Client: Which surface of the target, KWG Leptospira from Moraxella lacunata, does this antibody Fv cover? Here are the sequences.

Target: MMKTLIKPLMLALSLLPLSALGCEMPEMSEYDTVSCLVDDLAKVAKNNKWGFAHKNGKQIIPIQYDDVLDFKEGLVGVSQNGKWGYIDKTGKMIIPIQYDFAFNFL

Starting design: VH: QVQLQESGPGLVKPSQTLSLSCTVSGGSITEDFYFWSWIRQYPGKGLEWIGYIADTGLTFYNPSLKSRITISQHTSENQFSLKLNSVTVADTAVYYCARPSVGGGPSFAFDIWGQGTMVTVSS VL: QSVLTQPPSASGSPGQSVTISCTGTSSDPRLLALVSWYQHHPGKAPKLIISEVSKRPSGVPDRFSGSKSGNTASLTVSGLQAEDEAEYYCSSLAPGLRLVFGGGTKLTVL

Predicted structure:
């Protein structure tokens, strides 16, 4: 049985302005993916690798990681070759990339 | 060999600020990948982690104490300190400073401890 | 409340084995990934006896061993001796890079 109301409801939800999502999306066309800003930094991706750029367009943390988490309390989890560590907002390693899991910051 | 020694007053009055220092010898407080910690034990009770400061100066605090804690580096003295504001009798404890002994990164297993200092909060 | 739960006491006779449990209140498998165990004699600093679930620091007798299964870490003391009478604490990382301790287990050697 086909749900005729799903498409109108999905369309109505998709028409919400981007500002209603509670995040600021920077313009950075050089990247395949750009996240919402957190503390003036956005996650950026190119060729399935991740780094961070400032809202002014400067790349602060070079694209190099296989995956990255969100910044929380001045740290972000980063992965390489299936291992996890943590860096600060300047890209300095605080917890070495050596763990099979990312620590939970929540 | 790295050694840690706590120092500070043994008696503090209620509502005042408890201030302790940990002096590090045989190593540097700024050596990469170390988390310098404060831990306490209540009389007749268990261990409680207070907080730690990374080599970079980034701090992490026990949420139950966070509003009252300040942990600081004092790089020129090779020390780190604890301030605990607005103390009560419930803050009477043996206070330890500690660091993991393994190099190359934090293990969060503390092999190197100071001897501990008893702090009594009493009128 | 306590993130890590230990029995308040345990006992055994000399030469026997005793196992002390440390159970996480969360089913998150990361909670017990870096479990450490400390031996604490009154009047002394705590002594690390197990790190990373099962690693013994240099100088810790091999009669101390650690393991985990599911949501429970275990410290086993085999060949029990009088000096093993102490308080034993597990610890691990909780969310926010918080170091947490279990409530402690008083081990009595009968």
């Amino acid at each position: 049985m086909m749900k005729t109301l799903i498409k109108p409801l999905m369309l109505a939800l998709s028409l919400l302005p981007l500002s209603a999502l509670g995040c600021e999306m920077p313009e950075m066309s050089e990247y395949d993916t750009v996240s919402c800003l957190v503390d003036d930094l956005a996650k950026v991706a190119k060729n399935n690798k991740w780094g961070f750029a400032h809202k002014n367009g400067k790349q602060i943390i070079p694209i190099q990681y296989d995956d990255v988490l969100d910044f929380k309390e001045g740290l972000v989890g980063v992965s390489q070759n299936g291992k996890w560590g943590y860096i600060d907002k300047t890209g300095k390693m605080i917890i070495p990339i050596q763990y099979d899991f990312a620590f939970n910051f929540l | 060999q790295v050694q840690l020694q706590e120092s500070g007053p043994g008696l503090v009055k209620p509502s005042q600020t408890l201030s302790l220092s940990c002096t590090v010898s045989g190593g540097s407080i700024t050596e990469d990948f170390y988390f310098w910690s404060w831990i306490r034990q209540y009389p007749g009770k268990g261990l409680e982690w207070i907080g730690y400061i990374a080599d970079t100066g980034l701090t992490f605090y026990n949420p139950s104490l966070k509003s009252r804690i300040t942990i600081s580096q004092h790089t020129s003295e090779n020390q780190f300190s604890l301030k605990l504001n607005s103390v009560t009798v419930a803050d009477t404890a043996v206070y330890y400073c500690a660091r993991p002994s393994v190099g190359g990164g934090p293990s969060f297993a503390f092999d190197i401890w100071g001897q501990g200092t008893m702090v009594t909060v009493s009128s | 409340q306590s993130v890590l739960t230990q029995p308040p006491s345990a006992s055994g006779s000399p030469g026997q084995s005793v196992t002390i449990s440390c159970t996480g209140t969360s089913s998150d498998p990361r909670l017990l990934a870096l479990v450490s165990w400390y031996q604490h004699h009154p009047g002394k600093a705590p002594k690390l006896i197990i790190s990373e679930v099962s690693k013994r620091p240099s100088g810790v007798p091999d009669r101390f061993s650690g393991s985990k299964s599911g949501n429970t870490a275990s410290l086993t003391v085999s060949g029990l001796q009088a000096e093993d009478e102490a308080e034993y604490y597990c610890s691990s990382l909780a969310p926010g890079l918080r170091l947490v301790f279990g409530g402690g287990t008083k081990l009595t050697v009968l």

Consultant: It covers loops near the end of the sequence shown, where hydrophobic residues such as Ile94, Ile95, Tyr99 and Phe103 lie among polar ones such as Lys92 and Asn104. Numbering is sequential along each chain. All structures and binding effects here are model predictions, and experiments might show otherwise. Each trial is compared with the parent, the best design so far.

Client: The first trial puts tryptophan in place of heavy-chain Thr56, which rests against target Lys92 and Ile94, and leucine in place of light-chain Arg30, which contacts target Phe101 and Asn104 and hydrogen-bonds to Ala102's backbone. Tighter or looser predicted binding?

Consultant: Much looser, with no reliable pose. Tryptophan may be too bulky, and leucine cannot make arginine's hydrogen bond, but either could be responsible. The parent stays.

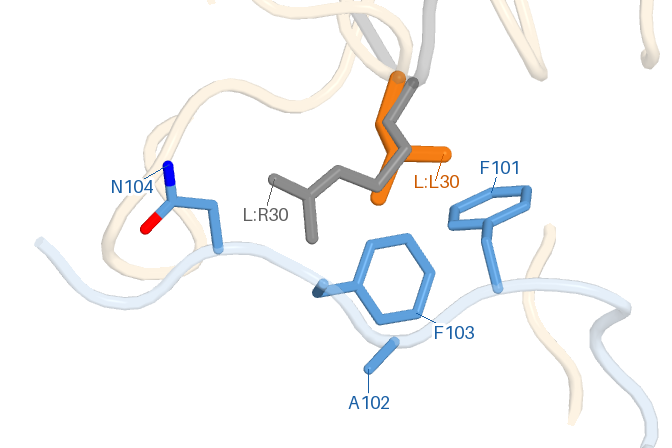
Leucine in place of light-chain Arg30, overlaid on the parent's pose near target Phe101 and Asn104, with the old side chain gray, the new orange and the target blue. In every panel, a dashed line is a polar contact in that particular model; the text goes by what most predictions agree on, which may be fewer bonds.

Client: Next is tyrosine in place of both heavy-chain Pro106 and light-chain Gly96. The proline touches target Ile95 and Pro96 and hydrogen-bonds through its backbone to Tyr99; the glycine shares a backbone hydrogen bond with target Asn104. Does this sacrifice predicted strength?

Consultant: Yes, heavily, and the pose becomes uncertain. Large rings may crowd places where the backbone approaches the target closely.

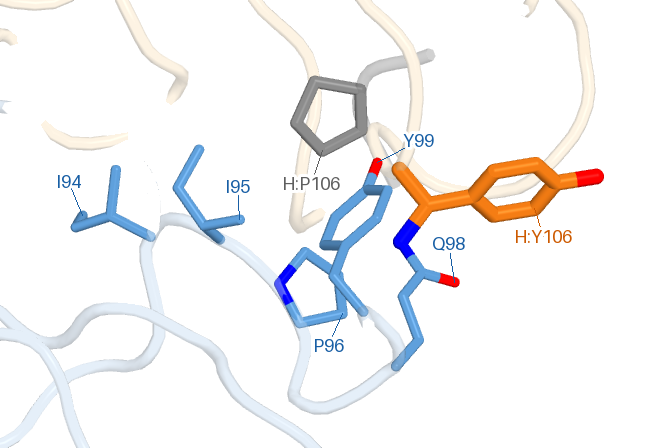
Tyrosine in place of heavy-chain Pro106, near target Ile95, Pro96 and Tyr99.

Client: Now take serine in place of heavy-chain Asp32, tyrosine in place of heavy-chain Phe33 and aspartate in place of light-chain Gly96. Asp32 forms a salt bridge with target Lys92, Phe33 lies against target Met93, Ile94 and Pro96, and Gly96 bonds to Asn104. The predicted consequence?

Consultant: Decline. No dependable pose emerges. The missing salt bridge, a hydroxyl in a hydrophobic spot or crowding at Gly96 could each contribute.

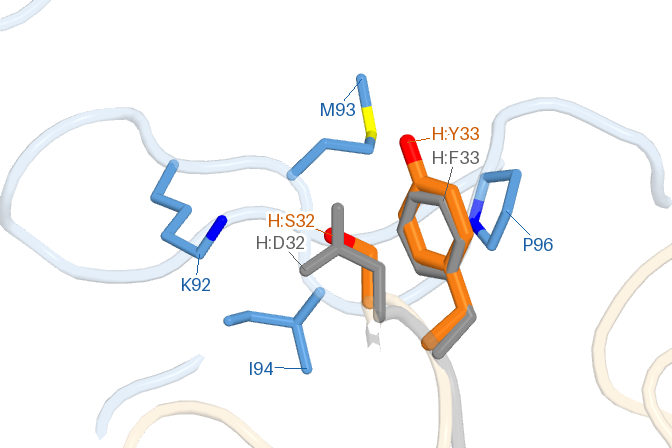
Serine in place of heavy-chain Asp32 and tyrosine in place of Phe33, near target Lys92, Met93 and Ile94.

Client: What about arginine in place of that same Asp32, isoleucine in place of light-chain Ala94 and valine in place of light-chain Leu97? Ala94 grazes target Asn104, while Leu97 contacts target Ile95, Phe103 and Phe105. Would that hurt the modelled grip?

Consultant: No, it should hold steady, so the parent stays. Arg32 brings like charge near Lys92, but leans against it and hydrogen-bonds to Met93's backbone. Ile94 of the light chain has no lasting contact, and Val97 keeps only Ile95. Heavy-chain Gly104 and Pro106 gain contacts with target Gln98 and Tyr99, respectively, perhaps offsetting the losses.

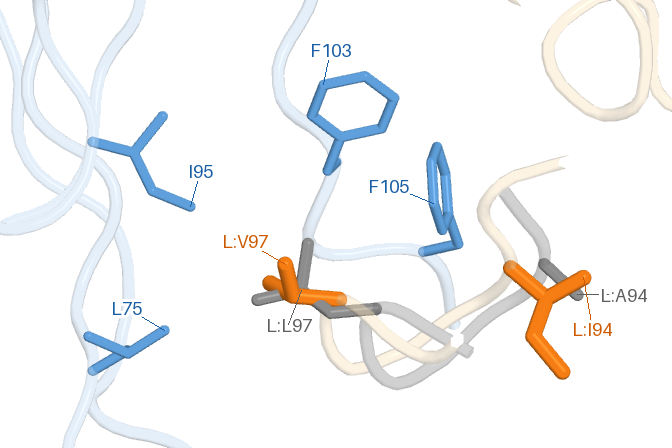
Valine in place of light-chain Leu97 and isoleucine in place of Ala94, with target Ile95, Phe103 and Phe105.

Client: With just glycine in place of heavy-chain Asp32, the partner of target Lys92, is predicted binding tighter or looser?

Consultant: Looser, and the pose is doubtful. Since the arginine variant held up, negative charge seems dispensable; what may matter is a side chain that reaches the target or keeps the loop from loosening.

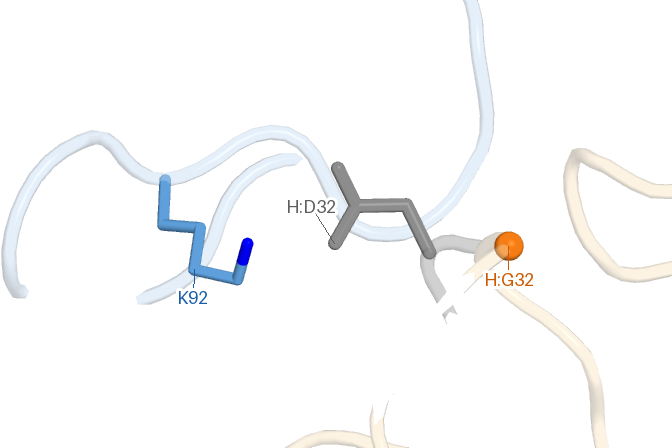
Glycine in place of heavy-chain Asp32, overlaid on the parent's pose beside target Lys92.

Client: Consider histidine in place of heavy-chain Phe35, aspartate in place of heavy-chain Leu58 and arginine in place of light-chain Leu97. The old residues touch target Ile94, Leu75 and the Ile95, Phe103 and Phe105 cluster, respectively. Is predicted strength sacrificed?

Consultant: Yes, severely, with no trustworthy pose. Each change puts a polar or charged group against hydrophobic surface, which probably costs water contacts without replacing them.

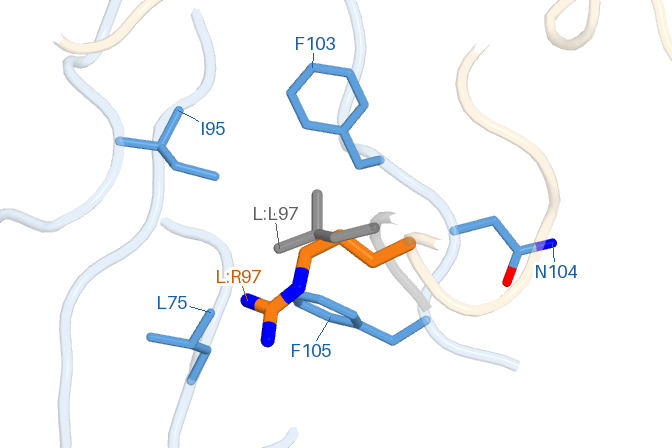
Arginine in place of light-chain Leu97, overlaid on the parent's pose near target Ile95, Phe103 and Phe105.

Client: And threonine alone in place of heavy-chain Phe35, which sits on target Ile94? A verdict on the prediction?

Consultant: Decline, a steep one. The binder finds no convincing pose. A small, polar side chain probably cannot fill the ring's space.

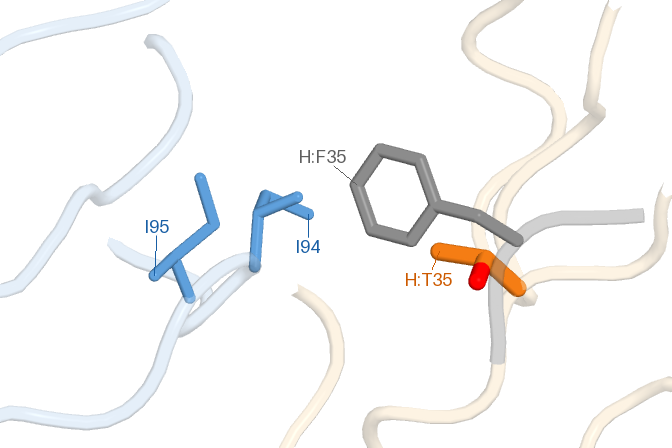
Threonine in place of heavy-chain Phe35, near target Ile94 and Ile95.

Client: Would methionine in place of light-chain Leu99, which has no consistent target contact, hurt the modelled grip?

Consultant: No, it should improve it greatly, and this becomes the parent. Met99 also stays off the target, but the heavy chain's third binding loop engages differently. Val102 now meets target Ile95 and makes a backbone hydrogen bond to Tyr99, Gly103 makes one to Gln98, and Pro106 loses its bond to Tyr99. I infer an indirect effect, with flexible methionine letting the loops settle differently.

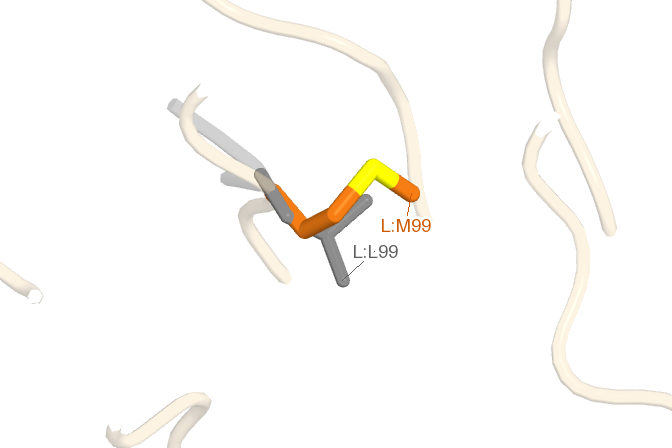
Methionine in place of light-chain Leu99, with no target residue near enough to draw.

Client: Then comes serine in place of both heavy-chain Asp55 and Gly105, neither in regular contact with the target. Tighter or looser in the prediction?

Consultant: Tighter, and both changes carry forward. Neither serine engages the target, though the backbone bond to target Gln98 passes from heavy-chain Gly103 to Gly104. Loop shape may be involved; the contacts don't explain the gain.

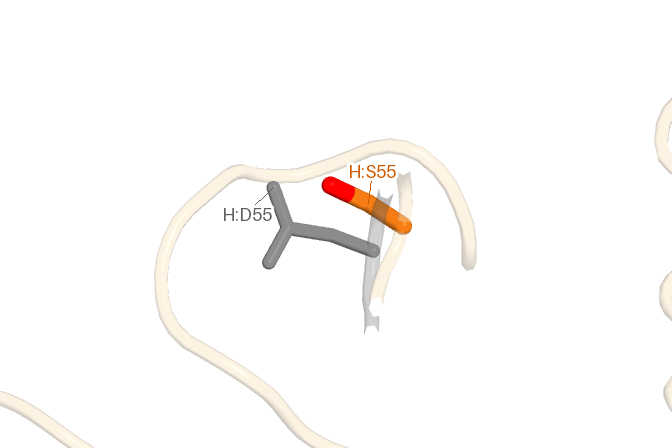
Serine in place of heavy-chain Asp55, with no target residue near enough to draw.

Client: Take tryptophan in place of heavy-chain Phe60, and valine in place of both heavy-chain Phe108 and light-chain Leu97. Phe60 touches target Leu75, Phe108 touches Tyr99 and Phe103, and Leu97 covers Ile95, Phe103 and Phe105. Does that sacrifice predicted strength?

Consultant: Yes, a great deal, and the pose is unresolved. Val97 was tolerated in an earlier combination, so shrinking both residues over target Phe103 may be too much, or tryptophan may fit poorly.

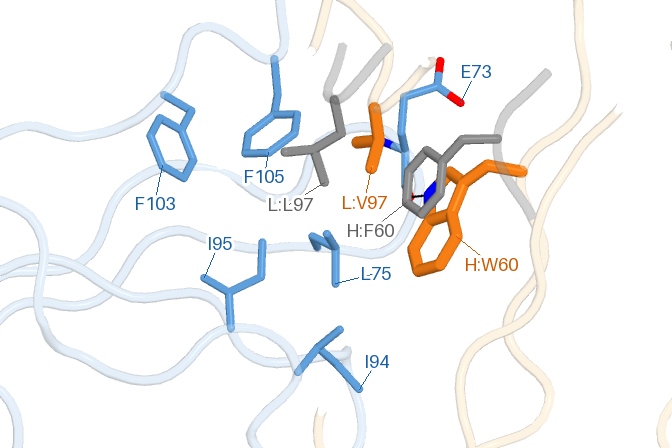
Valine in place of light-chain Leu97 and tryptophan in place of heavy-chain Phe60, near target Leu75, Ile95 and Phe103.

Client: What is the predicted consequence of asparagine in place of heavy-chain Pro106, which by now has no stable target contact?

Consultant: None. Asn106 likewise stays clear, presumably explaining the tolerance. Heavy-chain Phe35 picks up target Ile95, but the parent stays.

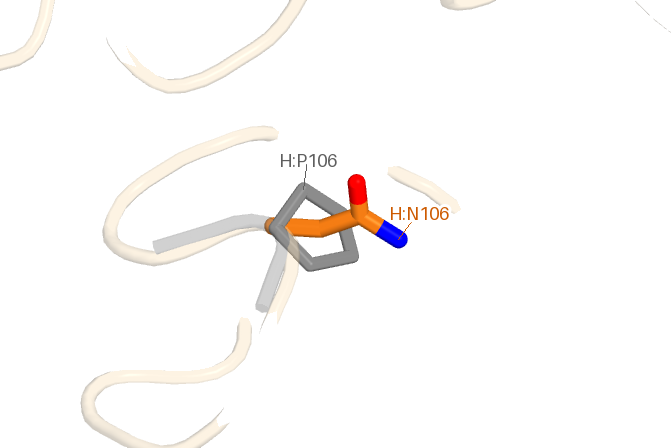
Asparagine in place of heavy-chain Pro106, with no target residue near enough to draw.

Client: Next are alanine in place of heavy-chain Gly103, isoleucine in place of light-chain Leu32 and tyrosine in place of light-chain Pro95. Gly103 brushes target Pro96, Gln98 and Tyr99, Leu32 has no persistent contact, and Pro95 rests on target Asn104. Would these hurt the modelled grip?

Consultant: Yes, they should weaken it sharply, leaving no clear pose. Glycine and proline often set a loop's turns, so replacing either may distort it.

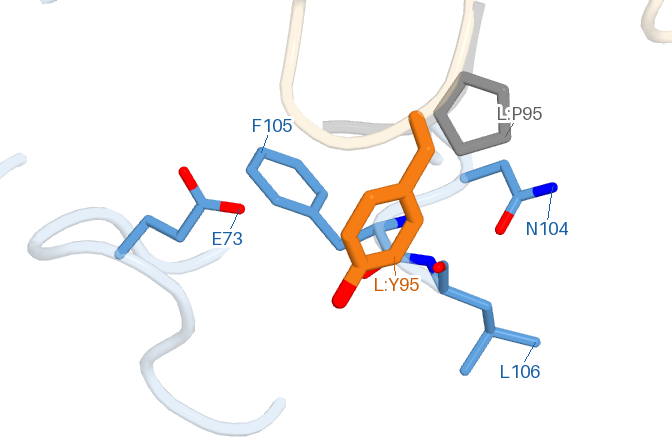
Tyrosine in place of light-chain Pro95, overlaid on the parent's pose near target Asn104, Phe105 and Leu106.

Client: Tighter or looser predicted binding with valine in place of heavy-chain Phe35, still against target Ile94?

Consultant: Far looser, with no reliable pose. Valine fares like threonine, so hydrophobicity alone seems insufficient; the ring's size or shape probably matters.

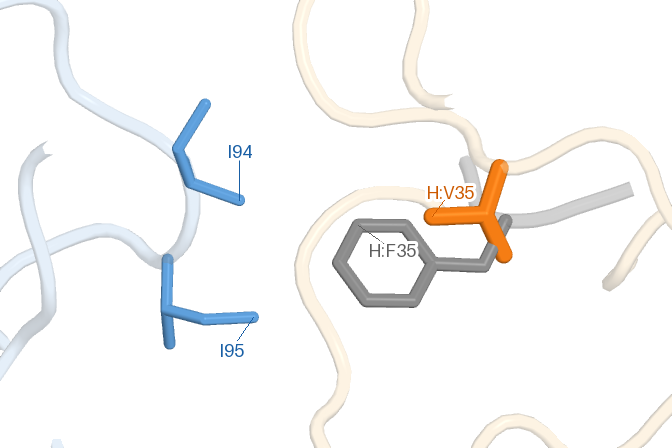
Valine in place of heavy-chain Phe35, near target Ile94 and Ile95.

Client: On the heavy chain, take leucine in place of Pro100, asparagine in place of Pro106 and proline in place of Ser107. Neither old proline holds a target contact; Ser107 hydrogen-bonds to target Gln98 and Tyr99 and lies against the latter. Is predicted strength sacrificed?

Consultant: No, it improves, and all three enter the parent. Leu100 and Asn106 stay off the target, while Pro107 rests on Tyr99 without serine's hydrogen bonds. Heavy-chain Phe35 and Phe108 gain target Ile95, though light-chain Arg98 loses a salt bridge to target Glu73. A reshaped loop may pack better. Asn106 alone made no difference, which points to the other changes or the combination.

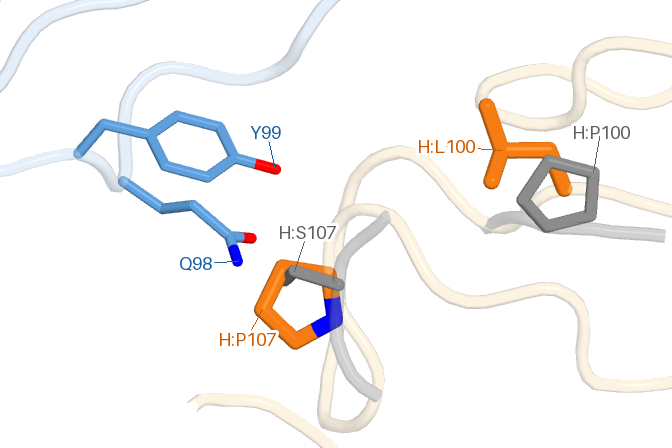
Proline in place of heavy-chain Ser107 and leucine in place of Pro100, with target Gln98 and Tyr99.

Client: A verdict on the predicted effect of asparagine in place of heavy-chain Ser101, which doesn't reliably touch the target?

Consultant: None. Asn101 makes no lasting contact either, so this modest polar swap probably goes unnoticed. It is not kept.

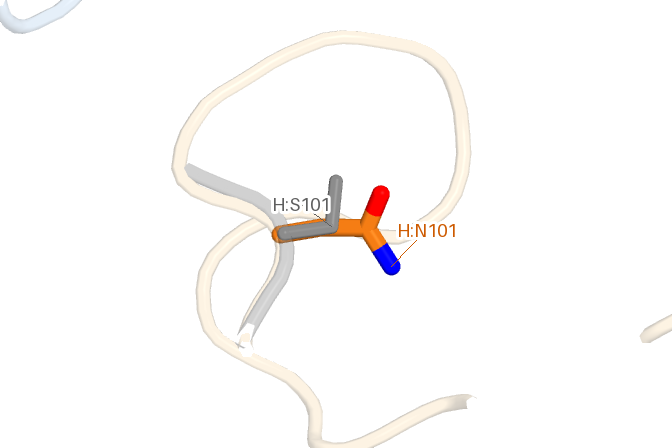
Asparagine in place of heavy-chain Ser101, with no target residue near enough to draw.

Client: Again on the heavy chain, there is tryptophan in place of Phe60, valine in place of Gly104 and tyrosine in place of Pro107. Phe60 now skims target Glu73 and Leu75, Gly104's backbone bonds to Gln98, and Pro107 contacts Tyr99. Would that hurt the modelled grip?

Consultant: Yes, badly. Trp60 presses on Glu73 and Leu75 and hydrogen-bonds to Glu73's backbone, Val104 keeps the Gln98 bond, and Tyr107 contacts Gln98 and Tyr99. However, light-chain Arg30, Leu34 and Pro95 lose their respective links to target Ala102, Phe101 and Asn104. The extra bulk may lever the light chain away.

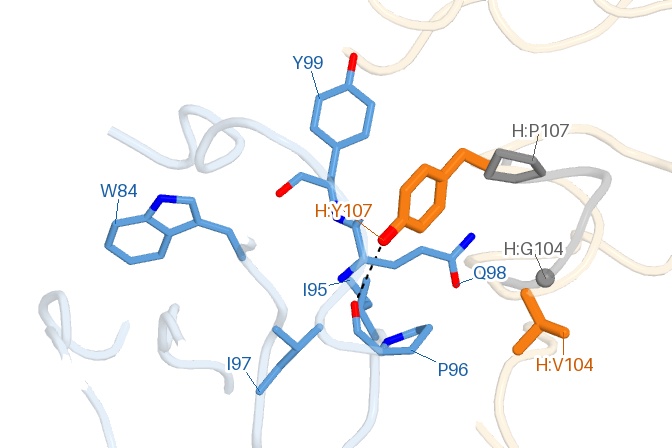
Tyrosine in place of heavy-chain Pro107 and valine in place of Gly104, near target Pro96, Gln98 and Tyr99.

Client: How about leucine in place of that Phe60, glutamate in place of heavy-chain Gly103 and isoleucine in place of light-chain Leu34? Gly103 lightly touches target Pro96, Gln98 and Tyr99, and Leu34 contacts Tyr99 and Phe101. Tighter or looser, as predicted?

Consultant: Looser. Leu60 meets target Glu73, Glu103 meets Pro96, and Ile34 trades Phe101 for Phe103. Heavy-chain Leu58 and light-chain Leu97 gain target Gly74 and Tyr86, but heavy-chain Phe33, Gly104 and Phe108 lose Ile95, Gln98 and Phe103, respectively. Central contacts seem to be exchanged for less useful peripheral ones.

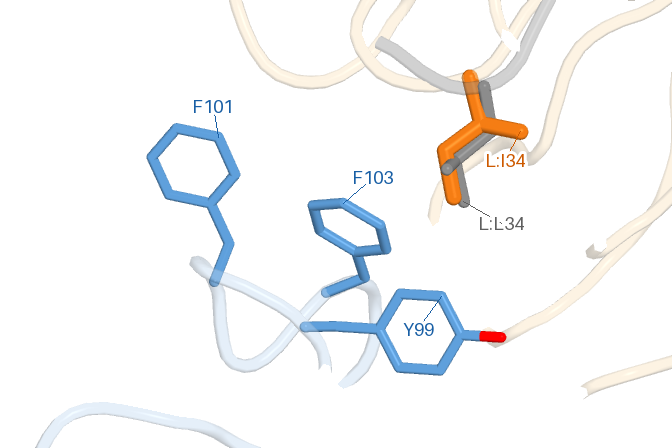
Isoleucine in place of light-chain Leu34, near target Tyr99, Phe101 and Phe103.

Client: Take isoleucine in place of heavy-chain Val102, which touches target Ile95 and backbone-bonds to Tyr99, and serine in place of light-chain Leu34, which lies on Tyr99 and Phe101. Does this sacrifice predicted strength?

Consultant: Yes, greatly. Ile102 keeps valine's contacts, but Ser34 loses hold of the target. Heavy-chain Phe35 also loses target Ile95, and light-chain Asp28 and Pro95 lose Asn104. I suspect serine leaves the aromatic rings uncovered, though the changes aren't separated.

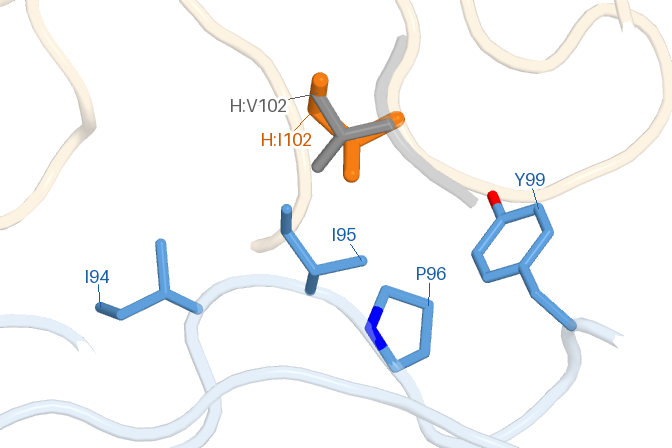
Isoleucine in place of heavy-chain Val102, near target Ile95, Pro96 and Tyr99.

Client: Which design comes out best overall?

Consultant: The current parent, carrying light-chain Met99 and heavy-chain Ser55, Leu100, Ser105, Asn106 and Pro107. It has a confidently modelled interface and is predicted to bind far better than the start.

Final design: VH: QVQLQESGPGLVKPSQTLSLSCTVSGGSITEDFYFWSWIRQYPGKGLEWIGYIASTGLTFYNPSLKSRITISQHTSENQFSLKLNSVTVADTAVYYCARLSVGGSNPFAFDIWGQGTMVTVSS VL: QSVLTQPPSASGSPGQSVTISCTGTSSDPRLLALVSWYQHHPGKAPKLIISEVSKRPSGVPDRFSGSKSGNTASLTVSGLQAEDEAEYYCSSLAPGLRMVFGGGTKLTVL

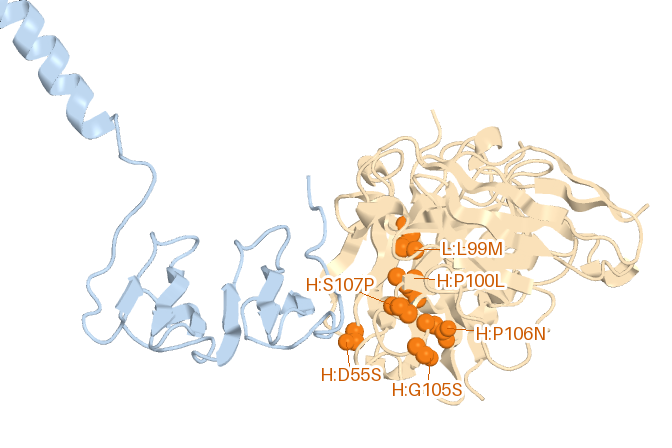
The whole final complex, target pale blue and binder pale orange, with side chains that differ from the start as orange spheres.

Client: So what does this target want from a binder?

Consultant: The predictions favor hydrophobic cover over target Ile94, Ile95, Tyr99, Phe101 and Phe103. That comes from heavy-chain Phe33, Phe35, Val102, Pro107 and Phe108 and light-chain Leu34 and Leu97, with the clearest evidence for a large ring at heavy-chain position 35. Around it, they favor heavy-chain Asp32 or another side chain reaching target Lys92, light-chain Arg30 bonding to Ala102, and backbone hydrogen bonds from heavy-chain Val102 and Gly104 and light-chain Gly96 to Tyr99, Gln98 and Asn104, respectively.

They also reward some changes outside the contact surface, probably through loop positioning. They disfavor shrinking Phe35 and, judging from combined changes, placing polar groups on the hydrophobic patch or adding bulk where the loops already lie close to the target.